# Side-chain replacements in a minibinder against a ketopantoate reductase family protein

## The target and its site

The target was a ketopantoate reductase family protein from Methylococcaceae, and the sequence used may represent one domain of it.

Target sequence: MLSAFPDRVLISGLAYICCNRVAPGHIKHLAYGKLTIGALTPDSAGLGQRLGDLFAAGGADCEISRDIVASRWQKCVWNAPFNPLSVLSGGLATQAILQSQEDFVRDIMQEVCRIASASDHPLPDDTVDLNIERTRHMPPYKTSMLLDFEHGRPMETEAILGNAVRAAQRLNVETPRLQALYALMRLRELQIRENRAPQ

Starting minibinder, 76 residues: GMEVYFYEEDDNDILEMKFSDDFIMRLEFDKDGNIVATAYVDGKEYPVEMPLNIYFDDDDDDIVFLDFDFDIYPVN

In silico complex, binder last:
């Protein structure tokens, strides 16, 4: 669990939604929506099931995770290499990054898997291989961090890298590649802030 | 199916995700990019924390991408 969230979390979740704008003040879900949720206490399991039922009744894809913390680490396995590298490389798509730097990408993913295991939320042994194979078969893709960079929005460096690095430190897990990426992204954010200041 | 509304209220942008009649998540964005998030479940209001922010693809104003994590807390 991320350190910024109190022990009293009832439900944790992940949402991926793609929808069209149709008018000012009205956006309609047209393409895809997936919700993955999990209860964090036995007392909240009923709420978790109710949310899953309500989301499914809305016609979208919902998964109840038996270990939502592991599900969040799963998302981090992909996000940790591809988001920062797409920005730091000057905008390379995920397929180009993978083709050039697969071993480095795998090493970063393994660091995340080690954090997840140390936190008592181990990921399946084939997690890295599955993420690599899925990325090979994806169309060319800009990461969310690259889109934030391109649109001048704050990048989610803490959520994608910083929280993982801090979790690794608390758990005494060595994550030299994550630490380097985190430091480089913080320098990139500094560069962006200085370029926006009046000269 | 699921409906999403994006509108302005008191100079803040509001993203309202109606997953169903009884499950709504409402996000209020200020002009600095901070988010205040609330879930409405069966008429009850729950505070929400989002460690990852939502992004939009502005290259085509017709498309909205929402990719976020969230935590739902007890009613206070």
């Amino acid at each position: 669990m991320l350190s910024a969230f109190p022990d009293r979390v009832l439900i944790s979740g992940l949402a991926y939604i793609c929808c069209n704008r149709v008018a000012p003040g009205h956006i309609k879900h047209l393409a895809y929506g997936k919700l993955t949720i999990g209860a964090l206490t036995p007392d909240s399991a009923g709420l978790g099931q109710r949310l899953g039922d309500l989301f499914a009744a809305g016609g979208a894809d919902c998964e109840i995770s038996r270990d939502i913390v592991a599900s969040r680490w799963q998302k981090c396995v992909w996000n940790a290499p591809f988001n920062p590298l797409s920005v730091l490389s000057g905008g390379l798509a995920t397929q180009a990054i993978l083709q050039s730097q697969e071993d480095f990408v795998r090493d970063i993913m393994q660091e995340v898997c080690r954090i997840a295991s140390a936190s008592d939320h181990p990921l399946p042994d084939d997690t890295v291989d599955l993420n690599i194979e899925r990325t090979r078969h994806m169309p060319p893709y800009k990461t969310s961090m690259l889109l934030d960079f391109e649109h001048g929005r704050p990048m989610e460096t803490e959520a994608i890298l910083g929280n993982a690095v801090r979790a690794a430190q608390r758990l005494n897990v060595e994550t030299p590649r994550l630490q380097a990426l985190y430091a480089l992204m913080r320098l990139r954010e500094l560069q962006i802030r200085e370029n926006r200041a009046p000269q | 199916g699921m409906e999403v509304y994006f509108y302005e209220e008191d100079d803040n942008d509001i993203l309202e995700m109606k997953f169903s009649d009884d499950f709504i998540m409402r996000l209020e964005f200020d002009k600095d990019g901070n988010i205040v998030a609330t879930a409405y479940v069966d008429g009850k209001e729950y505070p929400v924390e989002m460690p990852l922010n939502i992004y939009f693809d502005d290259d085509d104003d017709d498309i909205v991408f929402l990719d976020f994590d969230f935590d739902i807390y007890p009613v206070n």

The site ran along the target's strand from L10 to R21 and took in a second strand around I27. Beside these lay a helix bearing L47, L51, L54 and F55, the basic residues R72 and K75, and a region around S144, D148 and E156. The binder's strand 6 paired with the first target strand through backbone hydrogen bonds, and its strand 1 with the second.

All structures were modeled, so every effect on binding reported here is a prediction. Each step was made on, and compared with, the best design up to that point, called the reference.

## The paired strands

Step 1 introduced L66->E/D69->Q, and predicted affinity was lower. In the reference, binder L66 lay against target I17, while binder D69 formed salt bridges with target R72 and K75. The variant could not be placed with confidence. A charge beside a hydrophobic residue and the loss of ion pairing were both plausible causes.

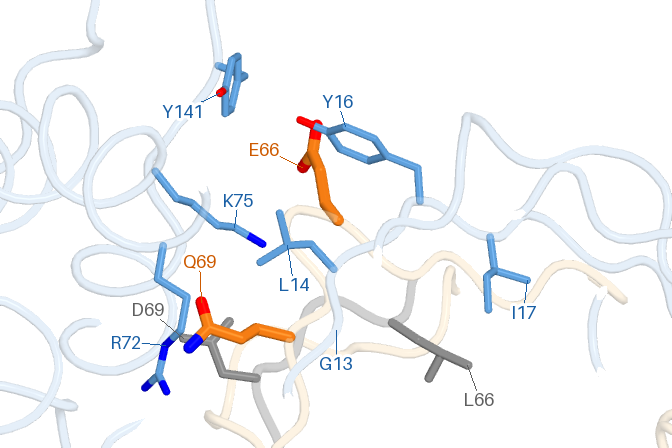
L66->E/D69->Q near target I17, R72 and K75, with old side chains in gray, new ones in orange and target residues in blue. Each close-up shows one of several predicted models, with close polar atoms joined by dashes; the discussion ignores those that don't recur across predictions.

In step 2, Y73->F left predicted affinity essentially unchanged. The phenylalanine kept the tyrosine's contacts with target R8 and V9 and also reached P6, suggesting that the hydroxyl contributed little. The tyrosine was retained.

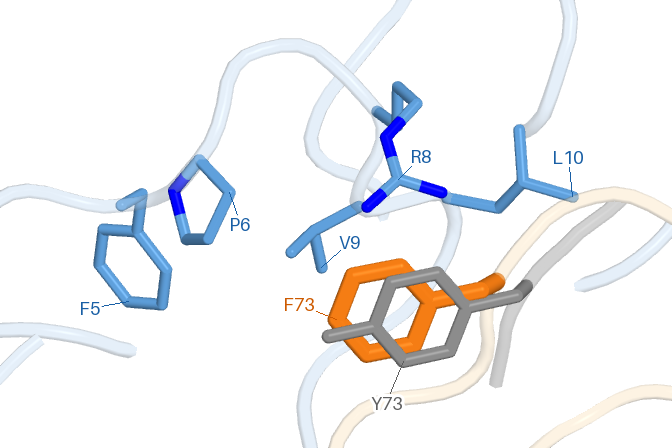
Y73->F beside target P6, R8 and V9.

M2->L/V64->L, in step 3, was predicted to bind about as well as the reference and was not adopted. Binder L2 stayed on target I17, exchanged H29 for L30 and lacked the backbone hydrogen bond to G58. Binder L64 kept its backbone bond to target C19 and its contact with I27, but no longer packed against C19 or R21. These similar hydrophobic side chains appeared to be tolerated together.

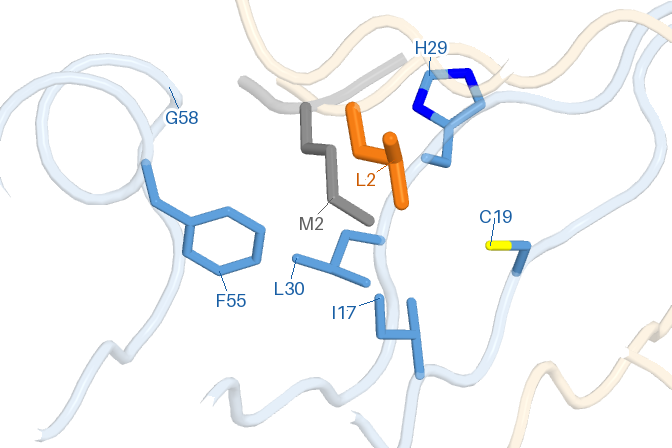
M2->L near target I17, H29, L30 and G58.

## The aromatic contacts

Step 4 tested F23->Q/N53->T, which was predicted to bind far worse. Binder F23 had rested among target L35, L51, L54 and F55, and binder N53 had hydrogen-bonded to target E156. No reliable model of the complex emerged. A polar amide would be poorly suited to that hydrophobic patch, although the effect of the threonine could not be separated out.

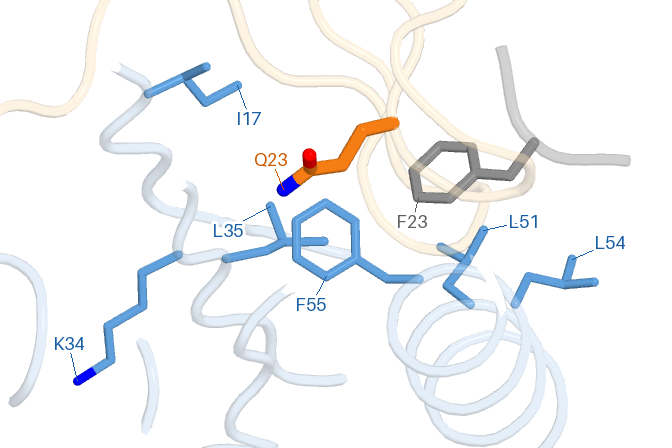
F23->Q near target L35, L51, L54 and F55, with the variant laid onto the earlier design's pose.

With F6->H/F19->Q in step 5, predicted affinity was much lower, and the binding mode was uncertain. Binder F6 had made a backbone hydrogen bond to target G25, which histidine could in principle also make. Binder F19 had used its ring to cover target I17 and F55, so its replacement was the likelier, though unproven, cause.

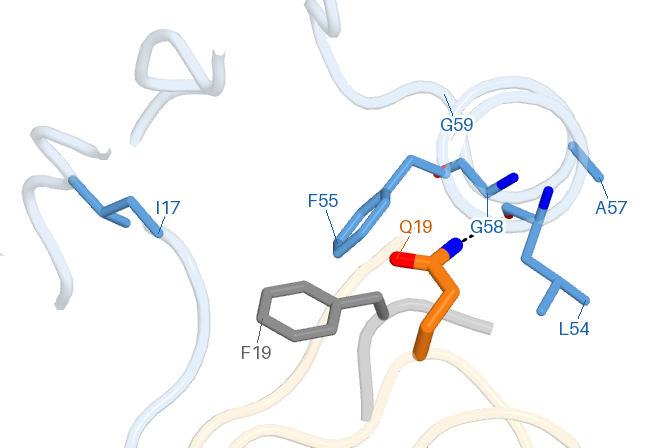
F19->Q near target I17, L54 and F55.

The single replacement F70->K, in step 6, lowered predicted affinity sharply. Binder F70 had packed against target G13, L14, L35 and I37 while its backbone bonded to G13 and R72. The lysine variant had no well-defined placement. Presumably a flexible, charged chain could not substitute for a ring on this nonpolar surface.

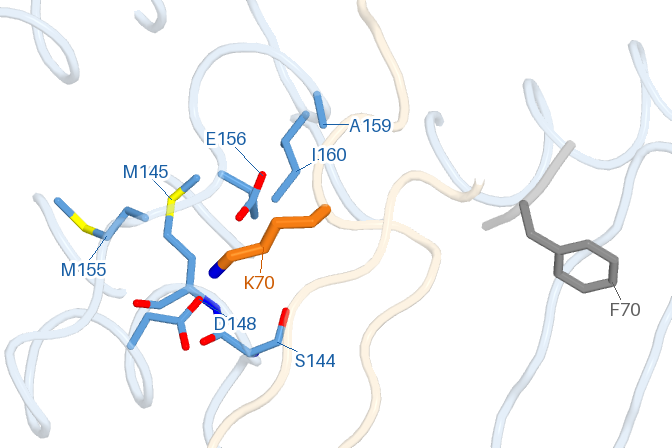
F70->K in the variant laid onto the earlier design's pose, with target S144, D148 and E156 among the residues drawn.

Step 7 made D69->S/F70->S, and the variant was predicted to bind much worse, with no dependable pose. Serine offered neither the charge that binder D69 had presented to target R72 and K75 nor the nonpolar bulk of binder F70. Either loss could have mattered.

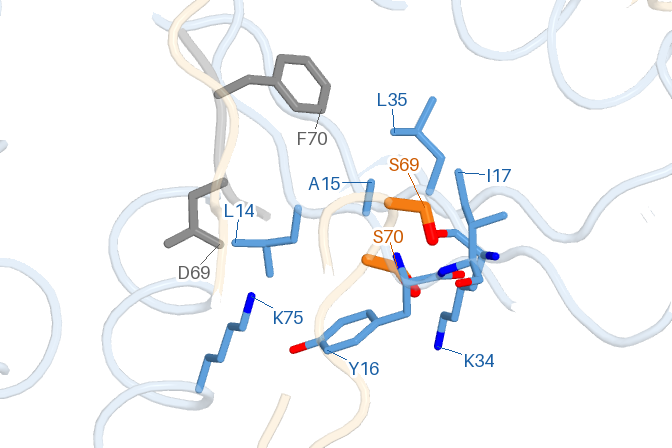
D69->S/F70->S near target L14, L35 and K75, with the variant laid onto the earlier design's pose.

For F68->W/F70->Q in step 8, predicted affinity was far lower. Binder F68 had lain on target A15 and bonded to its backbone. The new contacts could not be modeled reliably, but tryptophan may have crowded the paired strands, and glutamine placed a polar group where binder F70 had met target L35 and I37.

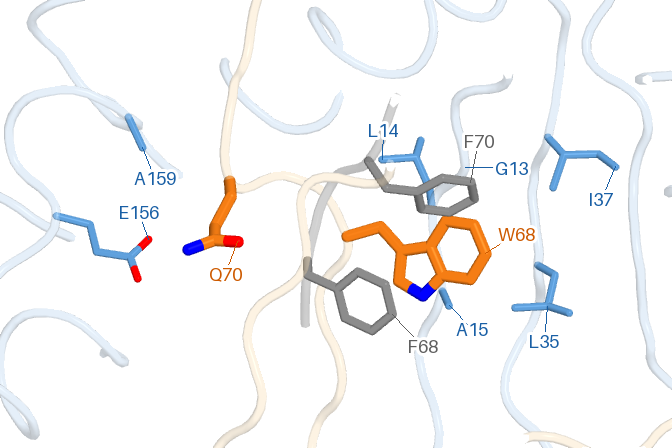
F68->W/F70->Q near target G13, A15, L35 and I37.

In step 9, F19->Y alone was predicted to bind far worse and left the pose unresolved. Only a hydroxyl had been added to the ring that contacted target I17 and F55. This suggested that the spot lacked room or a hydrogen-bonding partner for a polar group, in keeping with the glutamine of step 5.

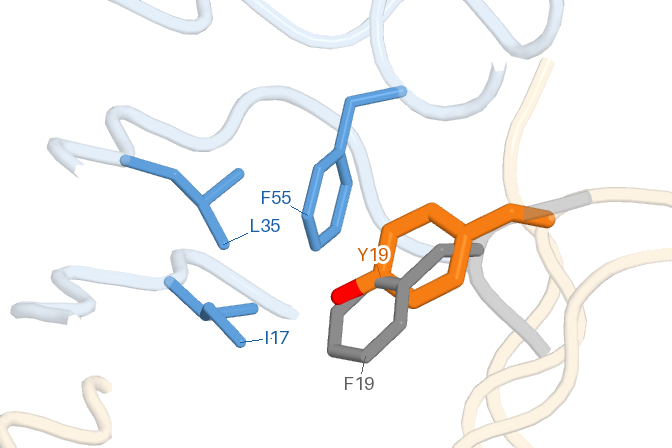
F19->Y near target I17, L35 and F55.

Step 10 combined F68->W/F70->Y and gave much lower predicted affinity, again without a trustworthy pose. Both binder positions remained aromatic, so aromaticity was evidently not enough. Extra bulk over target A15 or a hydroxyl near target I37 might have been responsible. The starting design remained the reference.

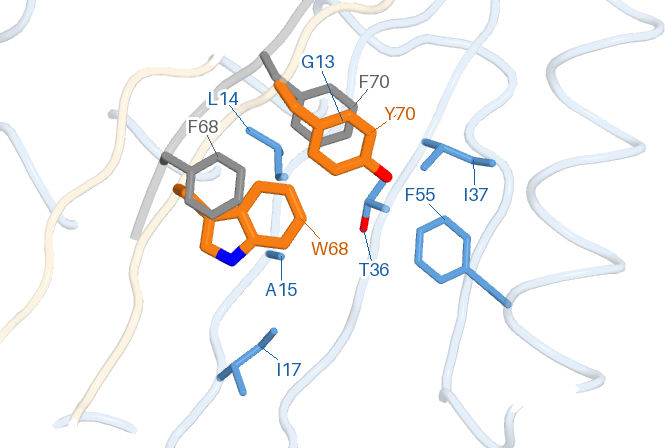
F68->W/F70->Y near target G13, A15 and I37.

## Strand 5 and the region around target D148

Step 11 introduced P51->L/I63->H, and predicted affinity was higher. Binder P51 had only grazed the target, whereas the leucine packed against target L2, E156, A159 and I160. Binder position 63 stayed marginal, near target C19 and N20. Elsewhere, binder Y55 gained contacts with target W78 and Y141, and binder N53 lost its hydrogen bond to target E156. Leucine offers more nonpolar reach and suits a strand better than proline, so it probably contributed most, although it was not tested alone. Both replacements entered the reference.

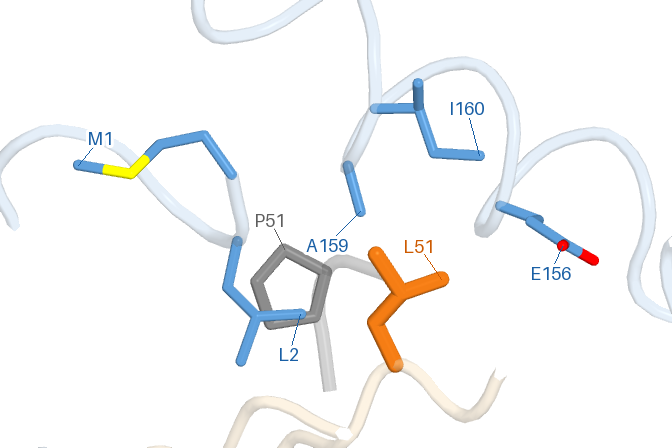
P51->L near target L2, E156, A159 and I160, with the old binder laid onto the new pose.

D32->E/F56->Y, in step 12, made no appreciable difference to predicted affinity and was set aside. Binder position 32 hardly reached the target with either acid. Binder F56 had contacted target S144 and bonded to the backbone of K142, while the tyrosine merely brushed Y141. The lost contacts seemed to have been dispensable.

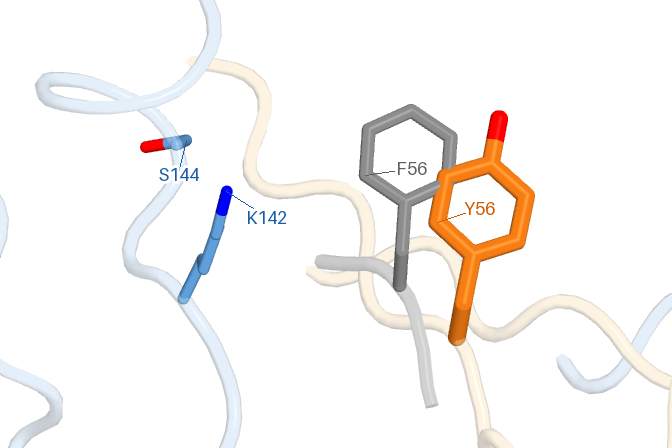
F56->Y near target K142 and S144.

In step 13, F23->L/Y55->Q was predicted to bind better and became the reference. Binder F23 had by then been contacting target L51 and L54, and the leucine covered these as well as F55. Unlike the glutamine of step 4, it kept the position hydrophobic. Binder Y55 had packed against target W78, Y141 and T143 and hydrogen-bonded to N79 and N83. Its replacement instead bonded to target Y141 and touched L147. The contacts did not reveal which change produced the gain.

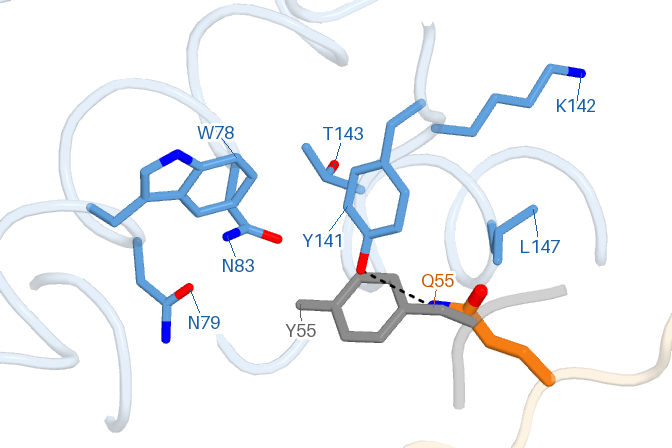
Y55->Q among target W78, N79, N83, Y141 and L147.

Predicted affinity was higher again with N53->K in step 14. The asparagine had rested on target S144, whereas the lysine formed a salt bridge with target D148. That ion pair apparently outweighed any repulsion from target R153 nearby, and neither asparagine nor the threonine of step 4 could have supplied it. The lysine was carried forward.

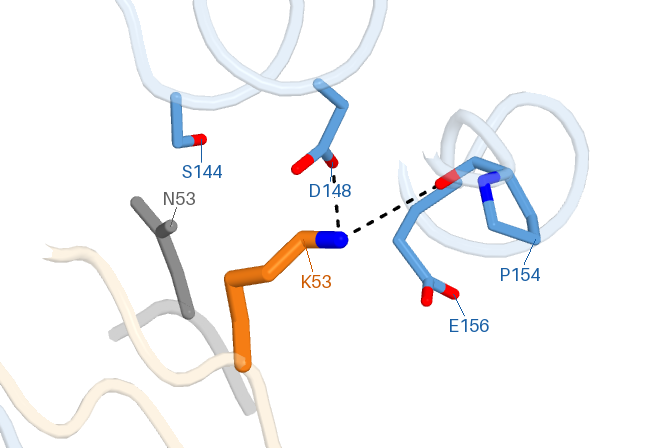
N53->K near target S144, D148 and E156.

## Strand 6 and the neighboring helix

Step 15 tested F68->Y/N76->D, which was predicted to bind worse. Binder Y68 preserved the backbone bond to target A15 and the packing on A15 and I17, and binder position 76 remained only loosely near target R8. Binder S20 lost its contacts with target L54 and A57, while binder H63 gained a hydrogen bond to target N20. Nothing at the replaced positions clearly explained the decline, and neither replacement was kept.

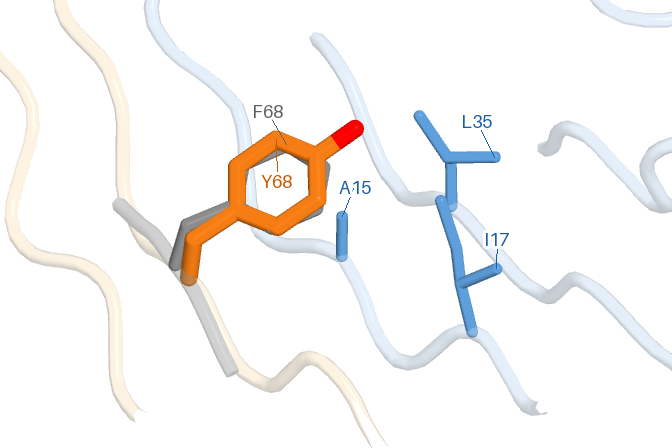
F68->Y beside target A15, I17 and L35.

With M2->L/F70->Y in step 16, predicted affinity was far lower. Binder L2 reproduced the methionine's contacts with target I17 and H29. Binder Y70 kept its backbone bonds to target G13 and R72 but lost the phenylalanine's packing against target F55. Because M2->L had been tolerated in step 3, the added hydroxyl was the more probable cause.

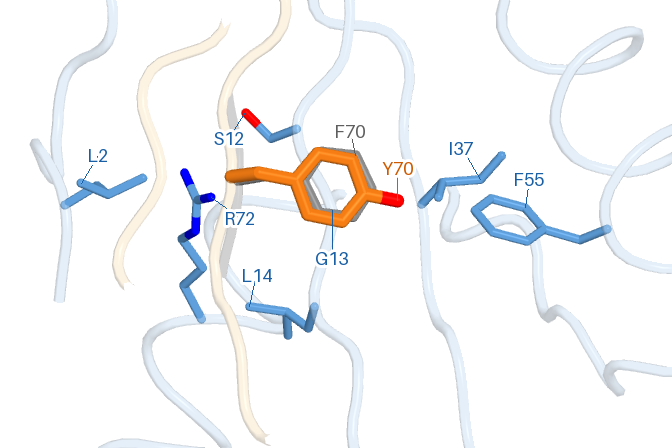
F70->Y near target G13, I37, F55 and R72.

D61->Q/P74->I, in step 17, was predicted to bind much worse. Binder position 61 lost its backbone hydrogen bond to target R21, along with a negative charge near that arginine. Binder I74 still lay on target L10 and added a backbone bond to R8, but binder Y46 lost its contact with target L10. These modest shifts did not readily account for so large a drop.

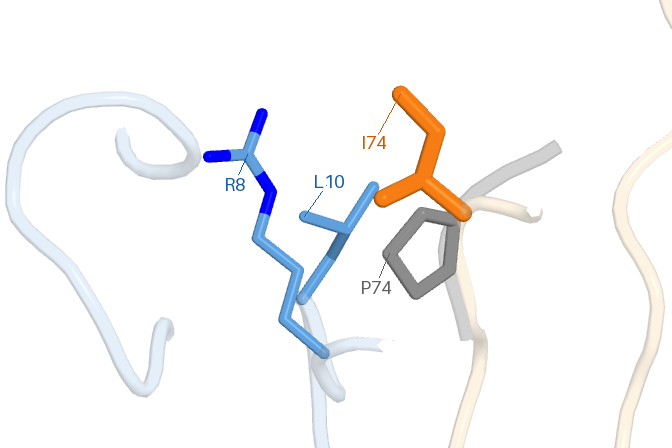
P74->I beside target R8 and L10.

In step 18, V41->W gave markedly lower predicted affinity. The valine had touched target L51, and the tryptophan spread across L47, L51 and L54. However, binder Y46, D22 and S20 lost their contacts with target L47, L54 and A57, respectively. The large ring probably displaced its neighbors from the helix.

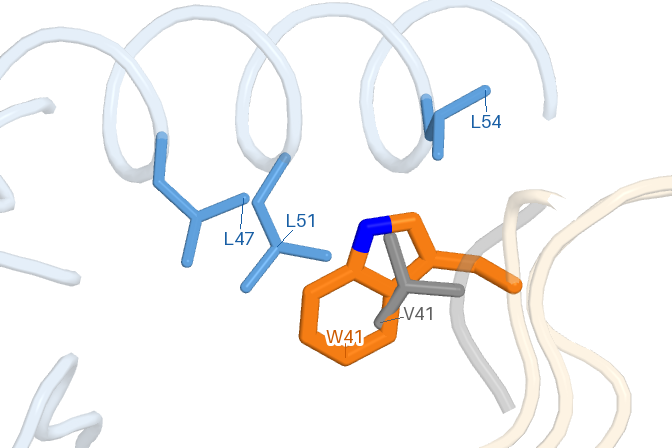
V41->W against target L47, L51 and L54.

## The resulting design

The best design was that of step 14, carrying F23->L/P51->L/N53->K/Y55->Q/I63->H. It was predicted to bind far better than the starting design, and its interface was modeled with confidence.

Final sequence: GMEVYFYEEDDNDILEMKFSDDLIMRLEFDKDGNIVATAYVDGKEYPVEMLLKIQFDDDDDDHVFLDFDFDIYPVN

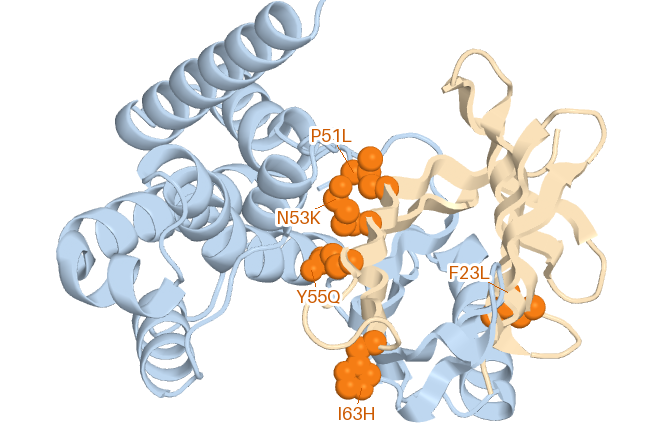
The final complex, with the target in pale blue, the binder in pale orange and side chains that differ from the start as orange spheres.

## What the target wants from a binder

The predictions favored an interface built on backbone pairing, with binder residues 62 to 72 running along the target's long strand and binder V4 and F6 meeting target I27 and G25. They favored phenylalanine at binder positions 19 and 70, near target F55, and at 68, over target A15. The target's helix was best met by hydrophobic side chains of moderate size, leucine at binder position 23 and valine at 41.

Binder strand 5 left room for improvement. Lysine at 53, facing target D148, was the only gain isolated to one replacement. Leucine at 51, which ended up against target M1 and L2, and glutamine at 55 each arrived as half of a favorable pair, as did the leucine at 23 and the peripheral histidine at 63. Binder D67, D69 and D71 complemented target K75 and R72, and both variants that removed D69 had lower predicted affinity, though each carried a second change.

The predictions argued against polar or charged groups at binder positions 19 and 70, even a tyrosine hydroxyl, and against tryptophan at 41. Paired replacements also counseled caution over polar residues at 23 and 66, larger rings at 68, and changes to D61 and P74.